# Loop swaps in a nanobody designed against a sigma-70 region 4 protein

The starting design was a 126-residue nanobody (VHH) with no reliably modelled position on its target, an RNA polymerase sigma factor 70 region 4 type 2 domain-containing protein from Actinomycetota. All structures and binding effects were computed, not measured.

Target: MTPGTYDRALARLPEKYGRALTLNNAGVPTDEICRQLSIEPDALEALLEIARRKLRTLLCDRSATAE

Starting design: QVQLVESGGGLVQPGGSLRLSCVASGFSDGDMYMYIIGWFRQAPGKEREGLSRIVMGPYPITSYSDSVKGRFTISRDNAKNTVYLQMNSLKPEDTAVYYCARARTVSDLDASADYWGQGTQVTVSS

Modelled complex:
Amino acid sequence: MTPGTYDRALARLPEKYGRALTLNNAGVPTDEICRQLSIEPDALEALLEIARRKLRTLLCDRSATAE
Amino acid sequence: QVQLVESGGGLVQPGGSLRLSCVASGFSDGDMYMYIIGWFRQAPGKEREGLSRIVMGPYPITSYSDSVKGRFTISRDNAKNTVYLQMNSLKPEDTAVYYCARARTVSDLDASADYWGQGTQVTVSS
Repeated sequence: MTPGTYDRALARLPEKYGRALTLNNAGVPTDEICRQLSIEPDALEALLEIARRKLRTLLCDRSATAE
Repeated sequence: QVQLVESGGGLVQPGGSLRLSCVASGFSDGDMYMYIIGWFRQAPGKEREGLSRIVMGPYPITSYSDSVKGRFTISRDNAKNTVYLQMNSLKPEDTAVYYCARARTVSDLDASADYWGQGTQVTVSS
């Protein structure tokens, strides 16, 4: 898996999910992520898990993510 | 190969402004979406200091050190693969060689970085 394929799949997620993964992977503290996304702290881990699952689907379905 | 090149340094009076540019080349198309580019500086006799970082790609995220927050602004032009550092209200203490580099995180300004540029001198003096 190349970085370009990963980054393109990330950009195709619904904005809140893509932004959450970007903030988390860029090393932004959890409390700041929640503030920027207007979510409760208790909701962040569930949101990230959903985002990761959606991303895996996009990465595994090459024909659906081509171009 | 990947290269980062700084420009825009010079001599400026206290209270003045400068805009630095960091032009990236040699990155693949995929590398544009999750790059973090940081600005650093090193004054004579001091350790290199992280100043500001920006995430390239669809979700721009920025960070600033306390020493420059409010005076310096990082920005980007993805079409030109260029990151800018707008420096306002410059002080003699800002005199240093300024570098850009690729970083792994946006929140840890002193974390390791690679693809260091050659640097551009900024001198703030009357």

Numbering is sequential along each chain, without an antibody scheme, and all swaps were in the binder.

## CDR1 and the other binding loops

The first mutant combined D29S in CDR1 with V106E in CDR3, where neither original residue had assignable contacts. It was predicted to be a weaker binder than the start. The swaps moved a negative charge between loops, but with no settled pose the loss went unexplained.

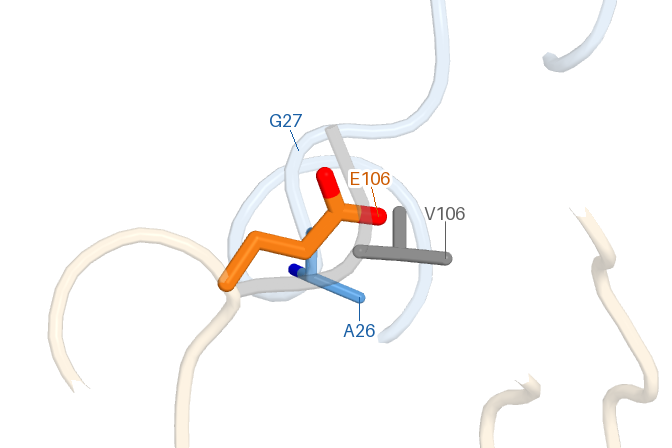
V106E near target A26 and G27, with the old binder overlaid on the new pose (old side chain gray, new orange, target blue). These views use one predicted model apiece and draw its polar contacts as dashes; the text follows the consensus of the predictions, so the two can differ.

Under D31I in CDR1 and S107P in CDR3, the modelled interface became weaker. Placement stayed uncertain, although an exposed isoleucine or a proline-stiffened loop may have been costly.

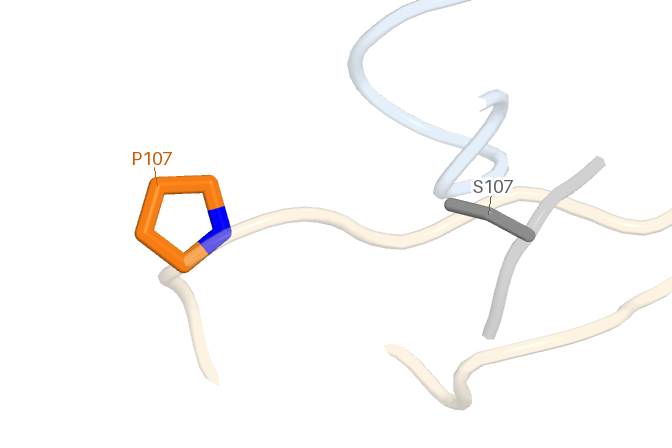
S107P, with the old binder overlaid on the new pose and no target residue near enough to draw.

I36R put a charge into CDR1, while V55L lengthened a CDR2 side chain. The predicted interaction suffered, and no dependable pose emerged to show why.

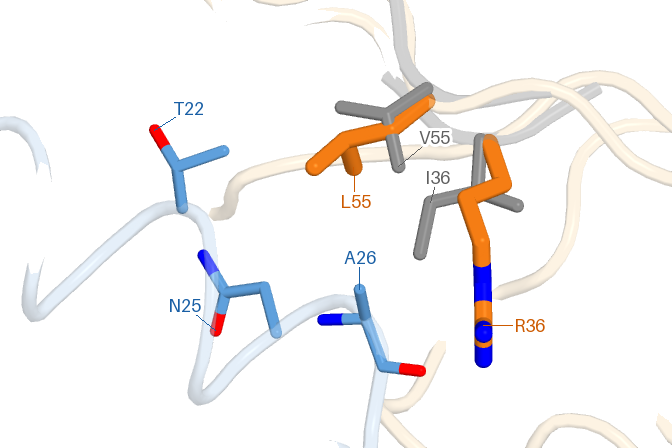
I36R and V55L near target T22, N25 and A26, with the old binder overlaid on the new pose.

Within CDR1, D31N removed a charge, Y33F removed a hydroxyl and I36Y added an aromatic ring. The target was expected to be held more weakly, again without a defined pose. Both mutants lacking binder I36 lost ground, possibly reflecting a preference for isoleucine, although neither isolated it.

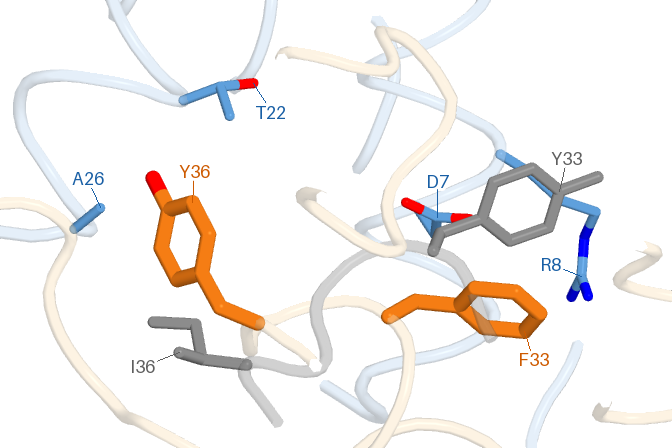
Y33F and I36Y with target D7, R8, T22 and A26.

D29K reversed a CDR1 charge, and G30A restricted the adjacent backbone. Applied to the start, the pair disfavored computed binding, with no trustworthy contacts to suggest a cause.

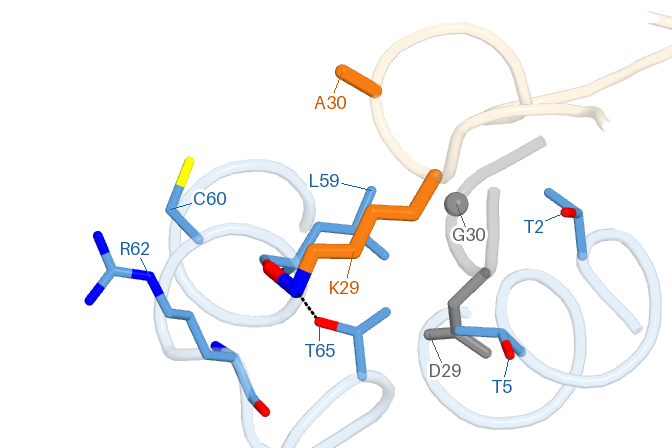
D29K and G30A near target T2, T5 and C60, with the old binder overlaid on the new pose.

D29E kept the acid, G30S added a hydroxyl and M56R placed a positive charge in CDR2. Binding was expected to stay about level. The pose remained unresolved, and the starting design was still the current lead.

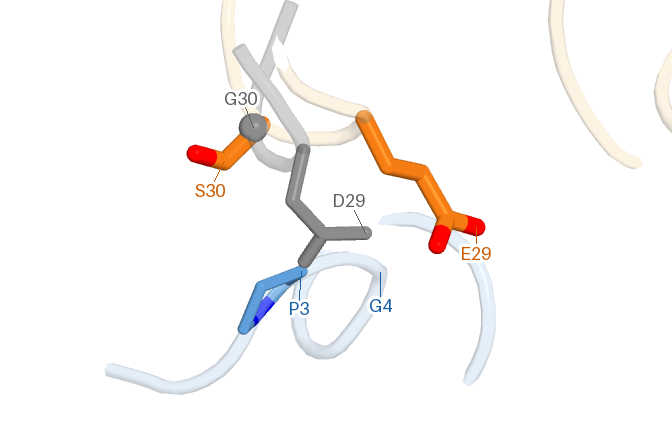
D29E and G30S near target P3 and G4, with the old binder overlaid on the new pose.

## CDR2 and CDR3 alongside CDR1

P60L replaced a rigid CDR2 proline, and T105G removed a CDR3 side chain. This mutant was predicted to be a stronger binder and became the current lead. It adopted a defined pose, yet binder L60 only grazed target R19, and binder G105 only grazed target A26. Such light contacts explained little; freer loops may have let neighbouring residues settle against the target.

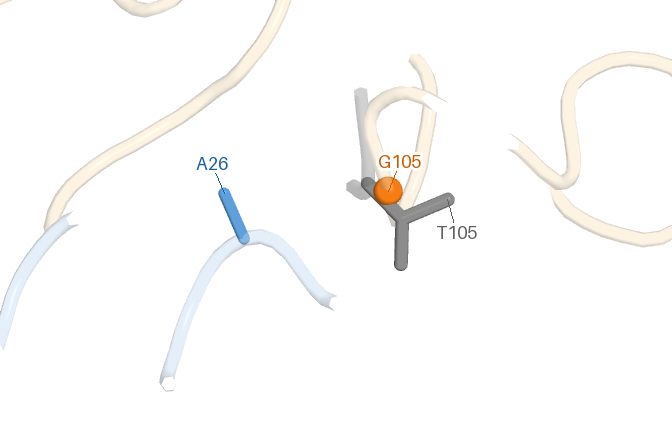
T105G beside target A26.

Next came D29L, G30L and Y59D. Binder D29 and G30 had brushed the target's N-terminal segment, whereas binder Y59 had hydrogen-bonded to the backbone of target L10 and lain against L10, E15, G18, R19 and T22. The modelled interface became far weaker, and the pose was lost. A short acid probably could not cover this helical surface as tyrosine had, although the leucines may also have contributed.

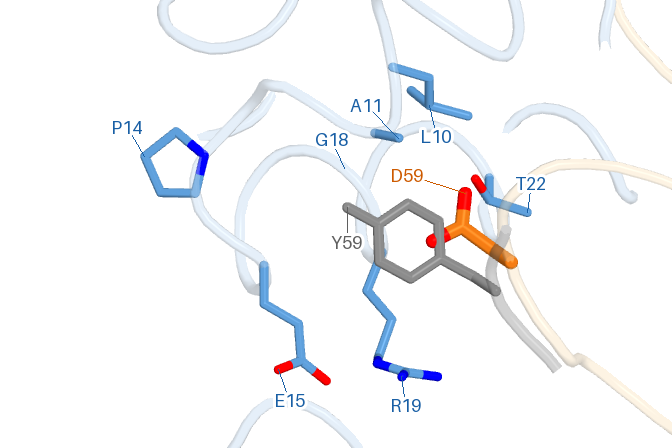
Y59D overlaid on the earlier pose, among target L10, E15, G18, R19 and T22.

Y35R, G105T and S107V were then combined. Binder Y35 had rested on target M1, while binder G105 and S107 had just reached target A26 and G27, respectively. The predicted interaction benefited greatly, and this mutant became the current lead, keeping P60L and restoring the original T105.

In a shifted pose, binder R35 lay against target P3 and formed a salt bridge with target D7. Binder T105 hydrogen-bonded to the backbone of target A26, binder V107 covered target G27 and V28, and binder M32 gained contact with target P3. Charge pairing at one site, with a hydroxyl and added nonpolar surface at the other, plausibly secured the binder, but no single swap could be credited.

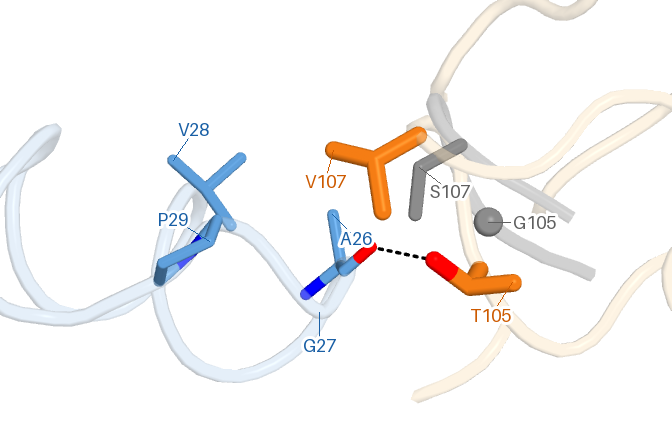
S107V and G105T with target A26, G27, V28 and P29.

## Contacts along the target helices

D29F was paired with G57R. Binder D29 had rested on target M1 and hydrogen-bonded to its backbone, and binder G57 had skimmed target D7. The target was expected to be held far more weakly. No reliable pose remained, despite the prospect of pairing arginine with that acid. Phenylalanine lacks a hydrogen-bonding side chain, and arginine may have crowded a site suited to glycine.

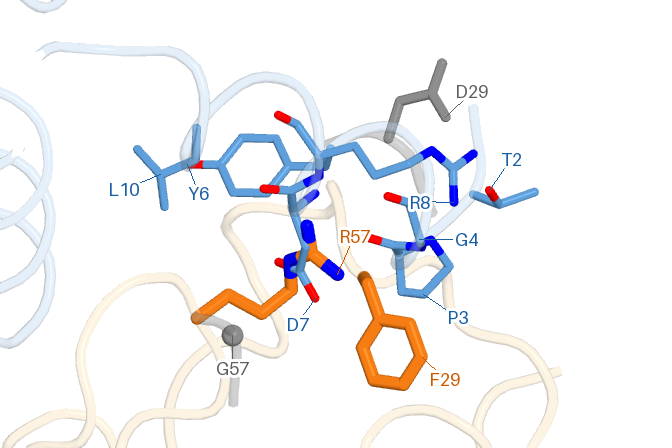
D29F and G57R overlaid on the earlier pose, near target T2, P3, Y6 and D7.

M32D and Y59A replaced two large side chains. Binder M32 had spanned target M1, T2, P3 and Y6, and binder Y59 had covered target L10, G18, R19 and T22. Applied to the current lead, the swaps strongly disfavored computed binding. The binder could no longer be placed, probably because neither aspartate nor alanine supplied comparable nonpolar surface.

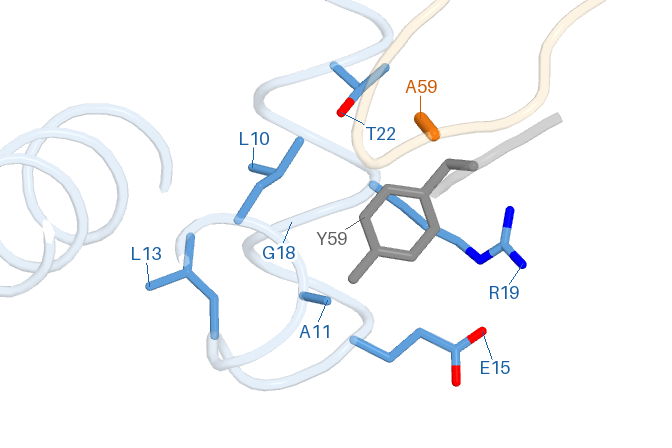
Y59A overlaid on the earlier pose, facing target L10, G18, R19 and T22.

I61S came with R104I. Binder I61 had sat against target T22 and L23, while binder R104 had made only marginal contact with target N25 and A26. Binding was expected to fall sharply relative to the current lead, and the pose became indeterminate. Loss of the isoleucine's hydrophobic contact was a likely cause, though a role for the arginine could not be excluded.

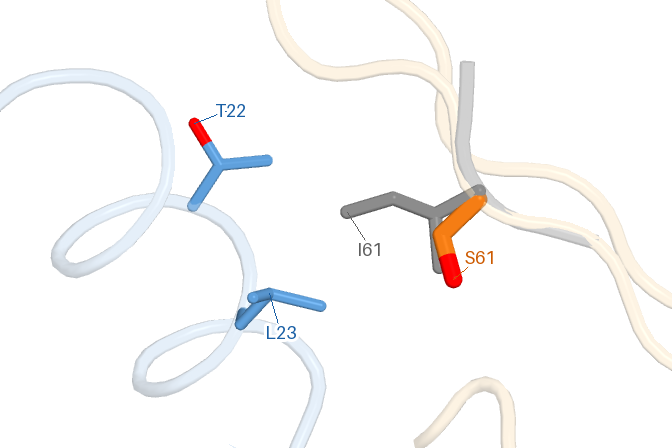
I61S overlaid on the earlier pose, beside target T22 and L23.

## The target's N-terminal segment and the A26 region

Another mutant carried D29F, Y33W and R104L. Binder D29 had hydrogen-bonded to target M1, binder Y33 had leaned on target Y6, and binder R104 had grazed target N25 and A26. It was predicted to be a far weaker binder. The pose shifted, none of the new residues kept a stable contact, and binder M32 and R35 left target P3. The bulkier aromatics may have displaced CDR1.

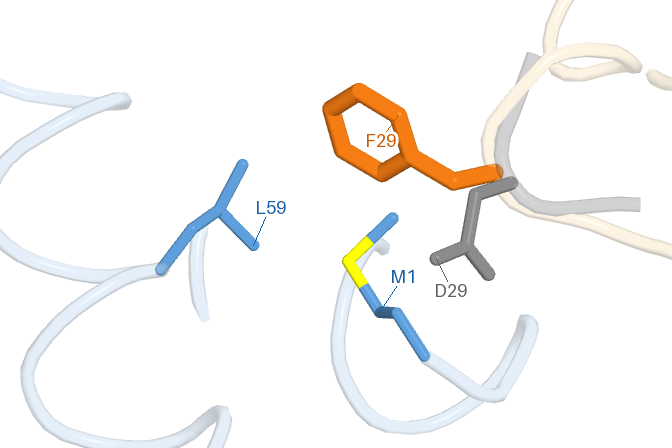
D29F with target M1 and L59.

Y33M, R35E and P58A followed. Binder Y33 had contacted target Y6, binder R35 had engaged target P3 and D7, and binder P58 had fitted against target D7, L10 and A11. Under these swaps, the modelled interface became much weaker.

The rearranged complex put binder M33 on target G4 and D7, and binder M34 on target Y6 and L10. Hydrogen bonds joined the binder A58 backbone to target D7, and binder Y59 to the target L10 backbone. However, binder E35 found no lasting partner, and binder M32 lost target P3. Replacing a salt bridge with like charges probably outweighed the new contacts.

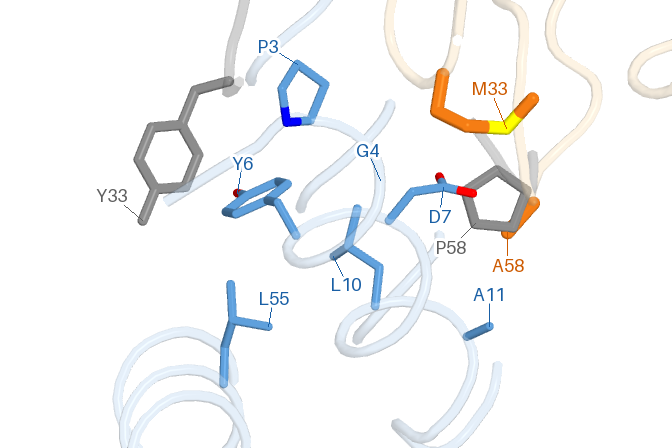
P58A and Y33M with target G4, Y6, D7, L10 and A11.

G57N and T105M replaced the glycine skimming target D7 and the threonine hydrogen-bonded to target A26. The predicted interaction suffered badly. Each new side chain lay against its predecessor's partner, but that hydrogen bond was gone and the pose moved. Binder F27 reached target M1 and binder D29 hydrogen-bonded to target T5, while binder M32 and R35 lost target P3 and binder I36 lost target A26. The added bulk may have levered the binder out of position.

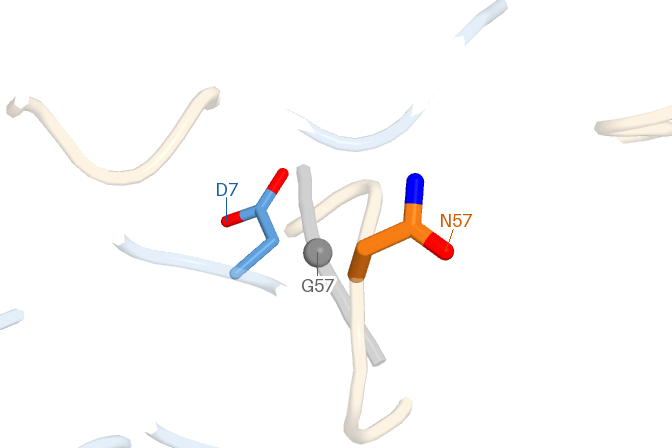
G57N beside target D7.

M32S, R35Y and A103V were tested together. Binder M32 had covered the target's N-terminal segment, binder R35 had paired with target D7, and binder A103 had lacked any consistent contact. The target was expected to be held more weakly. None of the replacements engaged it steadily, binder Y59 lost target T22, and binder T105 lost its hydrogen bond to target A26. CDR1 contacts may therefore have helped seat the other loops.

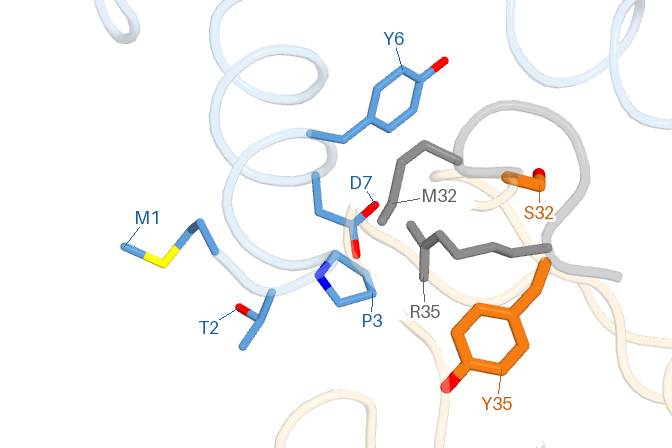
M32S and R35Y with target M1, T2, P3, Y6 and D7.

## The whole interface

The best design carried Y35R, P60L and S107V. It was predicted to bind far better than the start, with moderate confidence in its modelled interface.

Final design: QVQLVESGGGLVQPGGSLRLSCVASGFSDGDMYMRIIGWFRQAPGKEREGLSRIVMGPYLITSYSDSVKGRFTISRDNAKNTVYLQMNSLKPEDTAVYYCARARTVVDLDASADYWGQGTQVTVSS

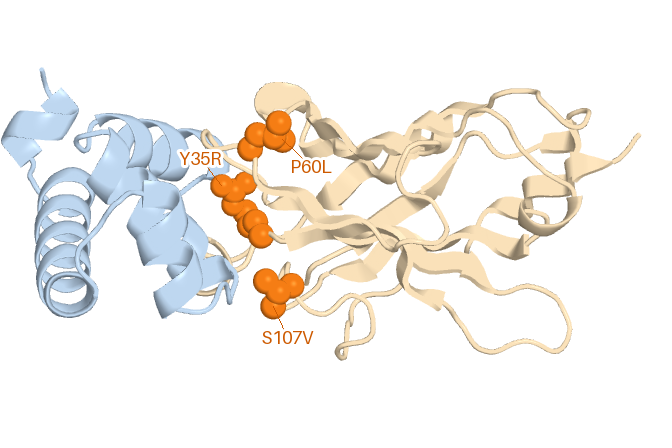
The final complex, with the target pale blue, the binder pale orange and side chains differing from the start as orange spheres.

The predictions favored a binder engaging three patches, although grouped swaps left each position's role an inference. In CDR1, they favored a positive R35 opposite target D7, a flexible nonpolar M32 over target P3, Y33 against target Y6 and a hydrogen-bonding D29 at target M1. In CDR2, they favored compact P58, aromatic Y59 and aliphatic I61 across the target helices bearing L10, T22 and L23. Around target A26 to V28, they favored branched binder residues: I36 and V107 for nonpolar contact, with the T105 hydroxyl and V106 backbone hydrogen-bonded to target A26. They disfavored mutants with an acid at binder position 35, shortened side chains at 32, 59 or 61, or bulkier ones at 29, 57 or 105.